Target: limonene-1,2-epoxide hydrolase from Actinomycetes, possibly one domain of it: MSVVRQNAVPQNDLEKLSLEFFDAWSRSDVEELLAYFAPDAVYHNVPLEPLKGTGEIQTFLEGYFSAVHLEIVTPLLATVGSTVLSERIDILTVAGRPPFDLPVAGVMTFNDSGAISEWRDYFDLGAAERGTGMIF

Starting binder, a nanobody: EVQLVESGGGVVQPGGSLRLSCAASGSIFSILSRAWYRQAPGKQRELVALINSSGTTLSADSVKGRFTISRVNAKDTVYLQMNSLRPEDTALYYCYMRNRDGTIYEVYWGQGTLVTVSS

Folding the sequences together gives this model.
Amino acid sequence: MSVVRQNAVPQNDLEKLSLEFFDAWSRSDVEELLAYFAPDAVYHNVPLEPLKGTGEIQTFLEGYFSAVHLEIVTPLLATVGSTVLSERIDILTVAGRPPFDLPVAGVMTFNDSGAISEWRDYFDLGAAERGTGMIF
Amino acid sequence: EVQLVESGGGVVQPGGSLRLSCAASGSIFSILSRAWYRQAPGKQRELVALINSSGTTLSADSVKGRFTISRVNAKDTVYLQMNSLRPEDTALYYCYMRNRDGTIYEVYWGQGTLVTVSS
């Protein structure tokens, strides 16, 4: 039995870039993902402390992919200026657990060069920890 | 649509080996990940091992050093080599695949292949 979910159809270049970025997470390639961020970008999983700059983001990604495989489905996108809003299902795969679907809302701002300058994700941290058995 | 067919399960003594296979057929476009899960009676289905499109793997601590996931993309087949089997490895083993077709994300599960490690 298959479960089918669908990405939004992007309405502009920033939404297309956002979907490409989200898709790249399934490859668990830290160098590939870092290339999307401005050097001074702020990546903030809102229940946690913000990560400032590509150095902190790199450390986070290395730790994250050592334990988690992530696939992201993005049913909704909207754009305000250079900011893309997303509603996603982050499918977290962690060893020894069933797959866990985490609903996430994201706010992602691009600079004039098309790099991510700020990214905030809003989600239920307790649900993520209970579902995966991990402490983030 | 994709179908996943597992094979290779059976009864084995502790310390033995088995090789599970999962062949995918149908409308396969972009495989995001392949995995093996297992479920013992009364227990939650758990990830045993995953391999993503880049070849990166994850494995449960309980099977590290004993089980190896691998794939042959030309055959749309994923394998689980299971060595040094223990009674606690007894479970129904399920093949798992995430497939992407344009904007559509699909999750597929096999029907399961039983592995019994007799004491």

The structures and binding effects described here are all computed: presumably reasonable guesses from a predictive model, not laboratory results.

## Round 1: position 103

The starting design is the first baseline, and residues are numbered sequentially along each chain. The mutation is threonine 103 to arginine, in the binder's third CDR loop. Thr103 hydrogen-bonds to the target's Gln6, and it also touches the target's Asn7 and pairs with it backbone to backbone.

Threonine 103 to arginine against the hydrolase: predicted favorable. It joins the baseline.

Arg103 keeps the backbone pairing and lies against the target's Gln6, Asn7 and Val9, while its side chain hydrogen-bonds to the backbone of Asn7. The likely reason is size and polarity: a longer side chain can cover more of this strip and still form hydrogen bonds.

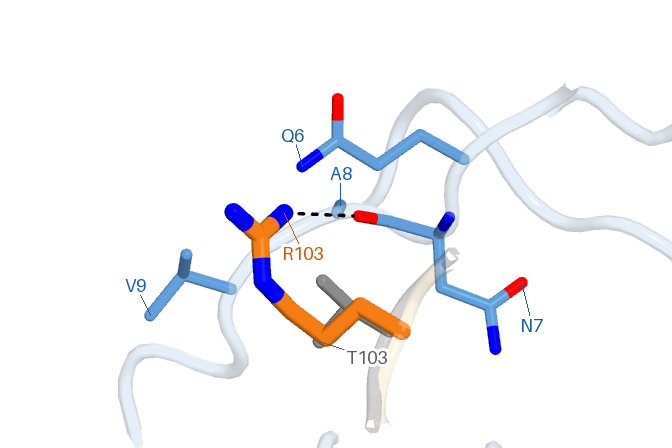
Threonine 103 (gray) to arginine (orange) on the binder, near the target's Gln6, Asn7, Ala8 and Val9 (blue). The close-ups each come from a single predicted structure, whose polar contacts are dashed; the text counts only contacts that most of the models share.

## Round 2: position 106

The mutation is glutamate 106 to methionine, also in the third CDR loop. Glu106 only grazes the target's Val3.

Our calculations indicate that glutamate 106 to methionine is neutral toward complex formation with the target. The baseline stays as it was.

Met106 makes faint contact with the target's Val3 and Val4. Methionine suits valines better than a charged side chain does, but the contact is probably too slight to matter.

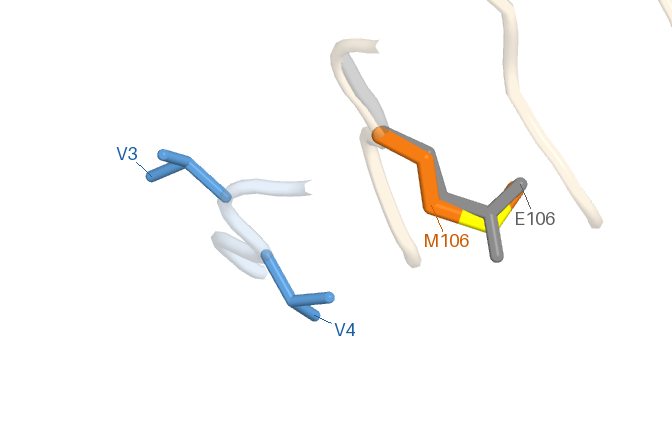
Glutamate 106 to methionine, with the target's Val3 and Val4.

## Round 3: positions 32, 105 and 108

Three mutations come together: leucine 32 to valine in the first CDR loop, and tyrosine 105 to aspartate and tyrosine 108 to leucine in the third. Leu32 rests on the target's Glu71, and Tyr108 on its Ser2. Tyr105 does more: it contacts the target's Asn7 and Val73, hydrogen-bonds to Asn7 and to the backbone of Ile72, and pairs backbone to backbone with Arg5.

The triple variant is set against the baseline, and its binding to the target is predicted to be far inferior. None of it is kept.

Asp105 keeps the pairing with Arg5 and the contact with Val73, but loses the hydrogen bonds and sits near the target's Glu71. Val32 and Leu108 make only weak contacts. Repulsion between two negative charges, Asp105 and Glu71, may contribute, though the three changes can't be separated.

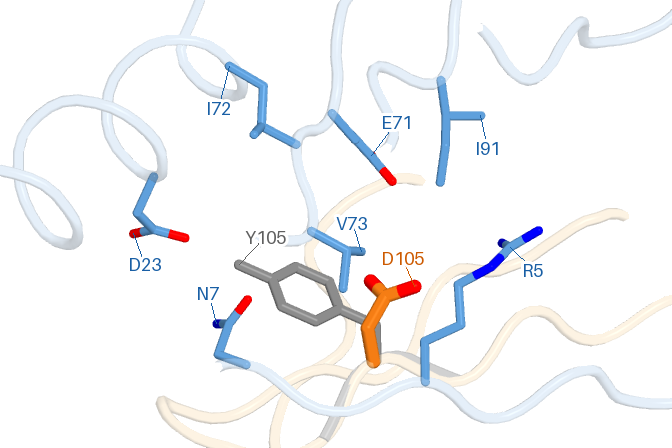
Tyrosine 105 to aspartate, with the target's Arg5, Asn7, Glu71, Ile72 and Val73 among the residues drawn.

## Round 4: positions 52, 100 and 103

The mutations are asparagine 52 to alanine in the second CDR loop, and arginine 100 to aspartate and arginine 103 to methionine in the third. Asn52 hydrogen-bonds to the target's Ser28 and to the backbone of Ser26, and touches His69. Arg100 forms a salt bridge with the target's Asp23. Arg103 has the contacts gained in Round 1.

This triple variant is predicted to bind the target far worse, so the baseline is unchanged.

The model finds no placement of the binder it can trust, so there are no new contacts to read. One plausible factor is charge: aspartate at 100 can't replace arginine as a partner for the negative Asp23.

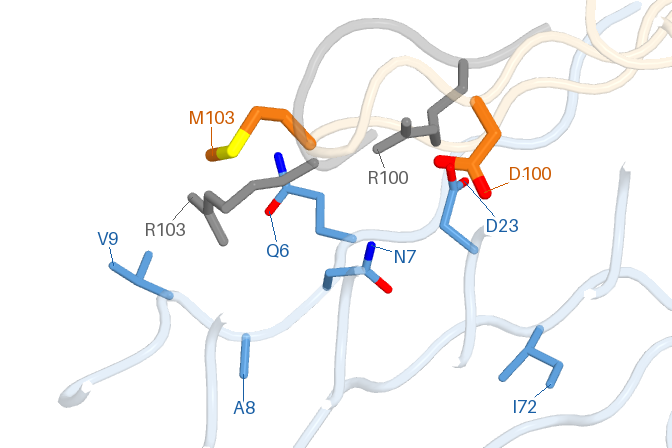
Arginine 100 to aspartate and arginine 103 to methionine, with the target's Asp23, Gln6, Asn7 and Val9 among the residues drawn.

## Round 5: positions 33, 103 and 105

The mutations are serine 33 to lysine in the first CDR loop, and arginine 103 to leucine and tyrosine 105 to glutamine in the third. Ser33 touches the target's His69 and hydrogen-bonds to Glu71. Arg103 holds Gln6, Asn7 and Val9, and Tyr105 spans Arg5, Asn7, Ile72 and Val73.

Serine 33 to lysine, arginine 103 to leucine and tyrosine 105 to glutamine, together against the hydrolase: predicted strongly unfavorable. The baseline carries on without them.

Again the predicted pose is too uncertain to interpret. Leucine can't form the side-chain hydrogen bond that Arg103 makes, which may be part of the problem, but the blame can't be divided.

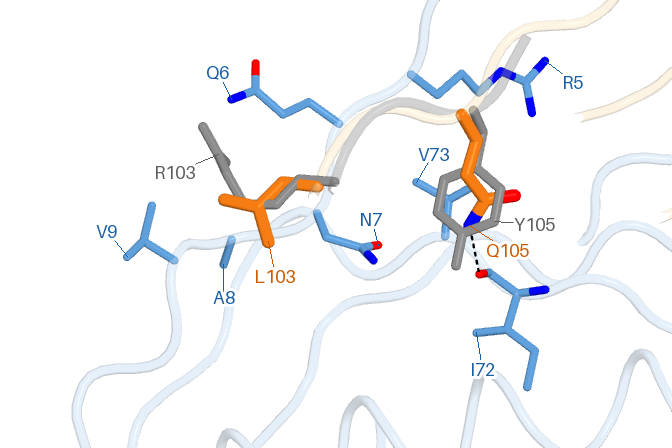
Arginine 103 to leucine and tyrosine 105 to glutamine, with the target's Arg5, Gln6, Asn7, Ile72 and Val73 among the residues drawn.

## Round 6: positions 32, 98 and 100

The mutations are leucine 32 to isoleucine, arginine 98 to glutamine and arginine 100 to tyrosine. Leu32 lies against the target's Glu71. Arg98, in the third CDR loop, forms a salt bridge with Glu71 and touches Ile91, although the target's Arg5 is a like charge nearby. Arg100 pairs with Asp23.

Our calculations indicate that this combination strongly disfavors complex formation with the target. The baseline holds.

Ile32 still touches Glu71. Gln98 also does, and hydrogen-bonds to the target's His69, while Tyr100 contacts Asn7 and Asp23 and hydrogen-bonds to Asn7. Both salt bridges are gone, however, and neutral side chains can't restore them. That is a likely, but unisolated, cause.

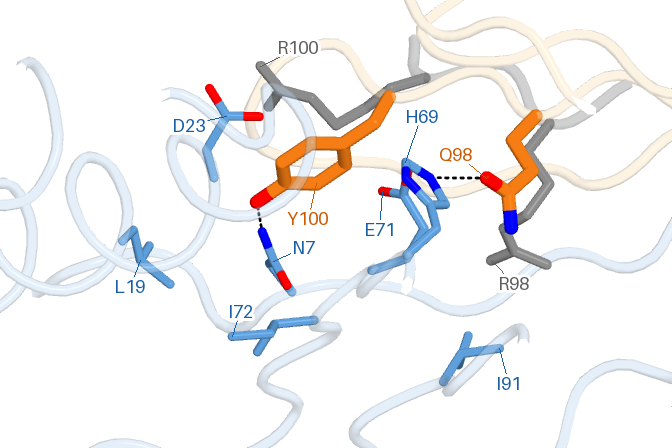
Arginine 98 to glutamine and arginine 100 to tyrosine, with the target's Glu71, His69, Asn7 and Asp23 among the residues drawn.

## Round 7: position 30

The mutation is serine 30 to isoleucine, in the first CDR loop. Ser30 has no steady contact with the target.

The serine 30 to isoleucine variant is set against the baseline, and its binding to the target is predicted to be indistinguishable. The mutation is not carried forward.

Ile30 has no steady contact either. A backbone hydrogen bond between the binder's Val107 and the target's Val3 disappears, with no visible cost. A side chain that doesn't reach the target probably has little direct influence here.

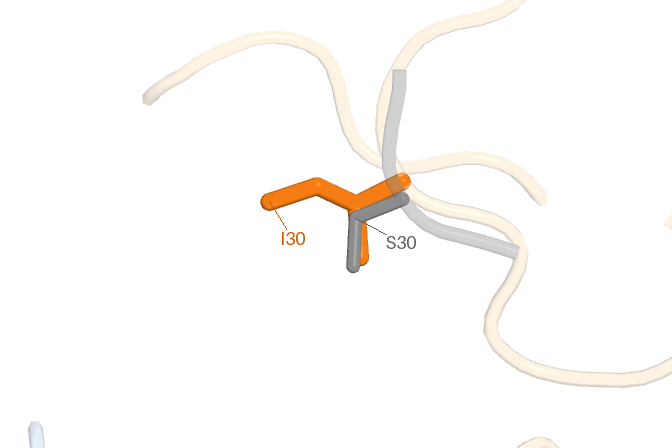
Serine 30 to isoleucine on the binder, with no target residue close enough to be drawn.

## Round 8: positions 52, 106 and 108

The mutations are asparagine 52 to histidine, glutamate 106 to tryptophan and tyrosine 108 to tryptophan. Asn52 hydrogen-bonds to the target's Ser28 and to the backbone of Ser26. Glu106 scarcely meets Val3, and Tyr108 rests on Ser2.

The triple variant is predicted to bind the target far worse, and the baseline remains.

No reliable pose emerges, so the contacts don't explain the result. All three new side chains are bulkier than the old ones, and crowding is possible, but this round can't show which of them matters.

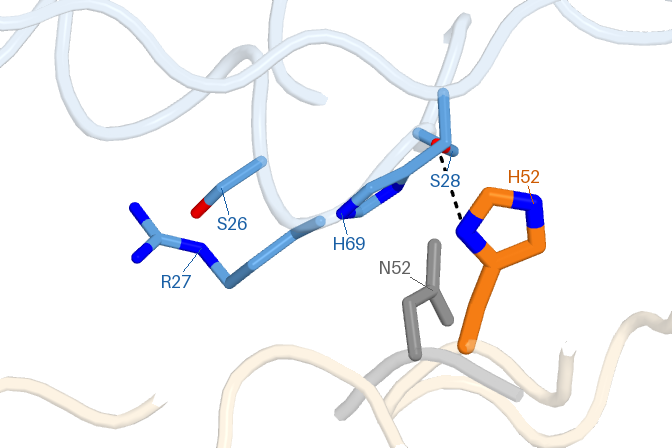
Asparagine 52 to histidine, with the target's Ser26, Arg27, Ser28 and His69.

## Round 9: positions 32, 100 and 103

The mutations are leucine 32 to isoleucine, arginine 100 to lysine and arginine 103 to serine. The old residues meet, in turn, the target's Glu71, its Asp23, and its Gln6, Asn7 and Val9.

Leucine 32 to isoleucine, arginine 100 to lysine and arginine 103 to serine, together against the hydrolase: predicted unfavorable. The baseline is kept.

Ile32 still touches Glu71, and Lys100 keeps the salt bridge with Asp23. Ser103 hydrogen-bonds to Gln6 and retains the backbone pairing with Asn7, but no longer covers Asn7 or Val9. The smaller side chain at 103 is a reasonable suspect, not a proven one.

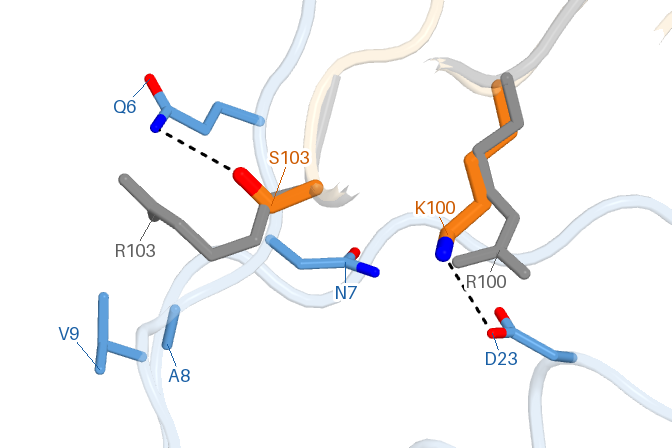
Arginine 100 to lysine and arginine 103 to serine, with the target's Asp23, Gln6, Asn7, Ala8 and Val9.

## Round 10: positions 52, 54 and 105

The mutations are asparagine 52 to threonine and serine 54 to arginine in the second CDR loop, and tyrosine 105 to glutamine in the third. Asn52 bonds to the target's Ser26 and Ser28. Ser54 touches Arg27 and hydrogen-bonds to its backbone. Tyr105 reaches Arg5, Asn7, Ile72 and Val73.

Our calculations indicate that this trio strongly disfavors complex formation with the target. The baseline stands.

Thr52 makes only glancing contacts. Arg54 gains salt bridges with the target's Asp29 and Glu32, but sits near the like-charged Arg27. Gln105 keeps Arg5 and Val73 but loses its hydrogen bonds to Asn7 and Ile72. The new salt bridges evidently don't make up for the losses.

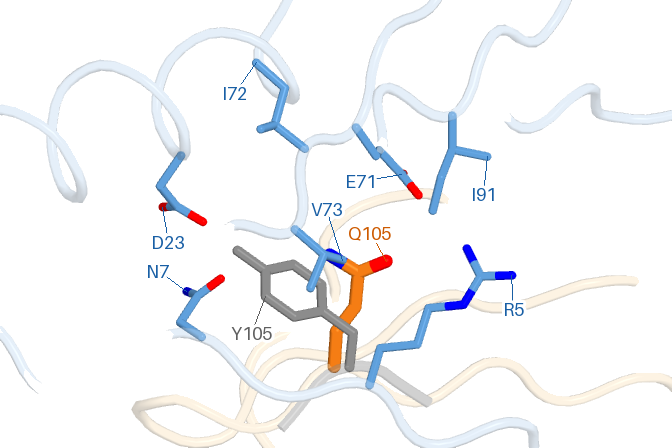
Tyrosine 105 to glutamine, with the target's Arg5, Asn7, Ile72 and Val73 among the residues drawn.

## Round 11: position 52

Asparagine 52 to histidine returns, this time alone. Asn52 still hydrogen-bonds to the target's Ser28 and to the backbone of Ser26, and touches His69.

The asparagine 52 to histidine variant is set against the baseline, and its binding to the target is predicted to be far inferior. Asn52 stays.

The model again gives no dependable pose. Histidine is larger and differently shaped, so it probably can't take over asparagine's place. This single change is enough to account for a loss like that of Round 8, whatever the two tryptophans do.

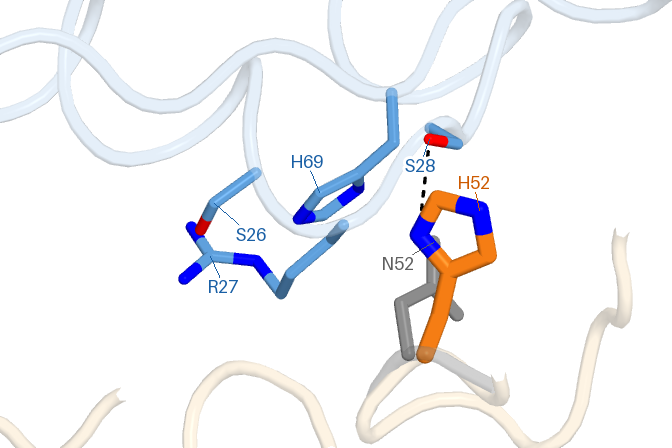
Asparagine 52 to histidine as a single mutation, with the target's Ser26, Arg27, Ser28 and His69.

## Round 12: positions 32, 52 and 100

The mutations are leucine 32 to proline, asparagine 52 to threonine and arginine 100 to aspartate. Leu32 touches the target's Glu71, Asn52 bonds to Ser26 and Ser28, and Arg100 pairs with Asp23.

This triple variant is predicted to bind the target far worse, and the baseline is untouched.

Pro32 shifts to the target's Ser26, and Thr52 touches Arg27 without a hydrogen bond. Asp100 now faces Asp23, so an attraction has probably become a repulsion, though the other two changes may also contribute.

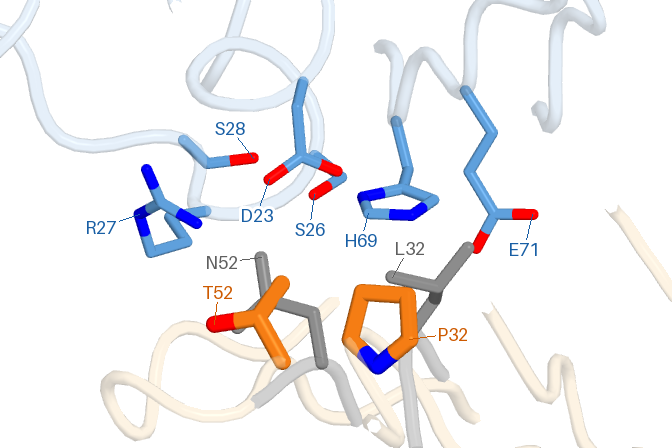
Leucine 32 to proline and asparagine 52 to threonine, with the target's Ser26, Arg27, Ser28 and Glu71 among the residues drawn.

## Round 13: positions 32, 106 and 108

The mutations are leucine 32 to lysine, glutamate 106 to leucine and tyrosine 108 to valine. Leu32 rests on the target's Glu71, Glu106 grazes Val3, and Tyr108 sits on Ser2.

Leucine 32 to lysine, glutamate 106 to leucine and tyrosine 108 to valine, together against the hydrolase: predicted unfavorable. The baseline doesn't change.

Lys32 forms a salt bridge with the target's Asp23 and still touches Glu71, but lies near the positive Arg27. Leu106 meets Val4, and Val108 has only slight contact. Repulsion from Arg27 may offset the new salt bridge, but the contacts don't settle it.

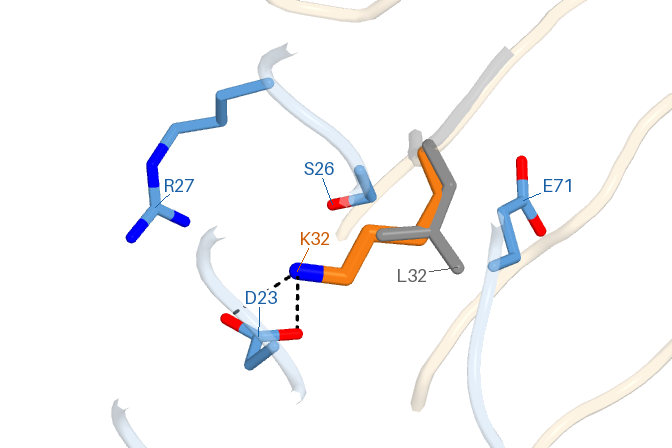
Leucine 32 to lysine, with the target's Asp23, Ser26, Arg27 and Glu71.

## Round 14: positions 28, 54 and 56

The mutations are isoleucine 28 to leucine in the first CDR loop, and serine 54 to lysine and threonine 56 to lysine in the second. Ile28 has no steady target contact. Ser54 touches the target's Arg27 and hydrogen-bonds to its backbone, and Thr56 touches Ser28.

Our calculations indicate that this combination favors complex formation with the target. All three mutations enter the baseline.

Leu28 still touches nothing. Lys54 keeps contact with Arg27 but loses the hydrogen bond. Lys56 covers the target's Ser28 and Phe65 and hydrogen-bonds to the backbone of Phe65. Nearby, Asn52 exchanges its bond to Ser28 for one to the backbone of Arg27. The longer side chain at 56 is the most visible gain, though the three aren't tested apart.

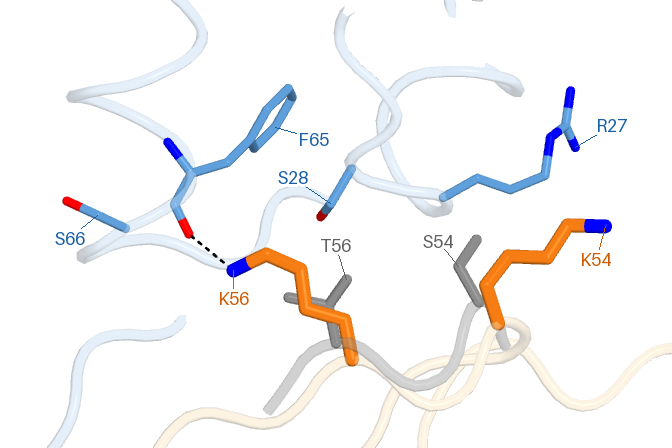
Serine 54 to lysine and threonine 56 to lysine, with the target's Arg27, Ser28, Phe65 and Ser66.

## Round 15: positions 29, 100 and 107

The mutations are phenylalanine 29 to serine in the first CDR loop, and arginine 100 to lysine and valine 107 to glutamate in the third. Phe29 has no steady target contact, Arg100 pairs with the target's Asp23, and Val107 lightly brushes Met1, Ser2 and Val3.

The triple variant is set against the baseline, and its binding to the target is predicted to be superior. All three mutations are adopted.

Ser29 remains out of contact, and Lys100 preserves the salt bridge with Asp23. Glu107 comes lightly near the target's Arg5, where opposite charges may help. Tyr108 loses its contact with Ser2. The contacts explain the gain only in part.

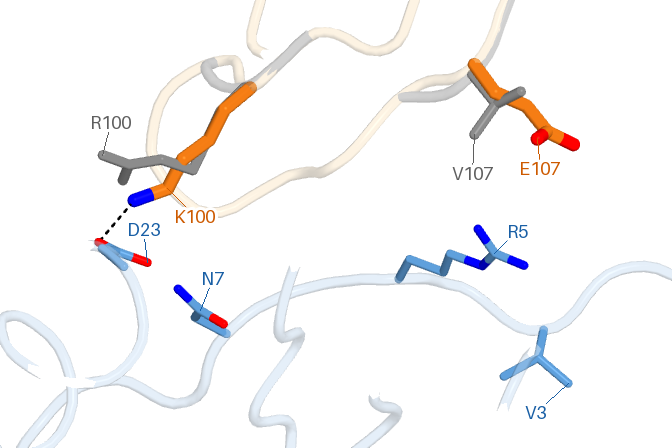
Arginine 100 to lysine and valine 107 to glutamate, with the target's Asp23, Arg5, Val3 and Asn7.

## What this target wants from a binder

The Round 15 design is the best of the run, and it is predicted to bind far better than the starting nanobody.

Final design: EVQLVESGGGVVQPGGSLRLSCAASGSLSSILSRAWYRQAPGKQRELVALINSKGKTLSADSVKGRFTISRVNAKDTVYLQMNSLRPEDTALYYCYMRNKDGRIYEEYWGQGTLVTVSS

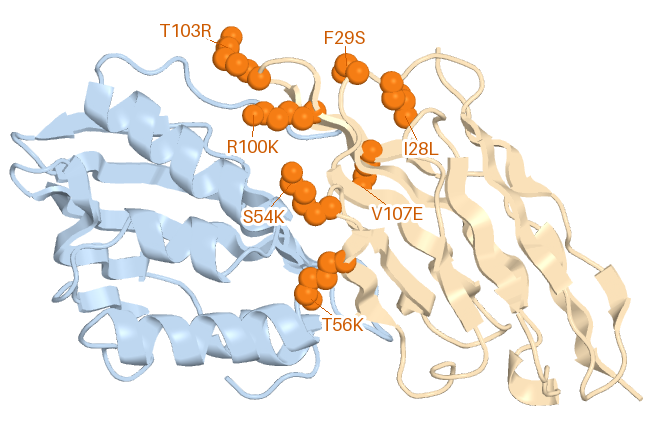
The whole final complex, with the target in pale blue, the binder in pale orange, and the side chains that differ from the start as orange spheres.

The predictions favor a binder that matches the target's charges and keeps its polar anchors. Position 52 gives the clearest warning: asparagine bonds to the backbone of the target's Ser26, and histidine alone is predicted to be very costly. Alanine and threonine appear only in losing combinations.

Position 103 gives the clearest gain. Arginine, tested alone, improves on threonine along Gln6, Asn7 and Val9. Methionine, leucine and serine there all belong to losing groups.

Position 100 favors a positive charge facing Asp23. Lysine appears in both a losing and a winning group, so it seems acceptable rather than decisive. Aspartate and tyrosine appear only in large losses. Arg98 likewise pairs with Glu71, and its one replacement, glutamine, falls in a losing group.

Tyr105 is best left alone: it combines an aromatic surface with hydrogen bonds to Asn7 and Ile72, and every group that replaces it does far worse. Leu32, against Glu71, also has no successful replacement, though none is tested singly. At 56, a long lysine reaching Phe65 looks promising, with its share of the credit unproven.

Positions 30 and 106 appear tolerant, since one single change at each is neutral. What the predictions advise against is placing negative charge near Asp23 or Glu71, trimming the side chain at 103, or disturbing Asn52.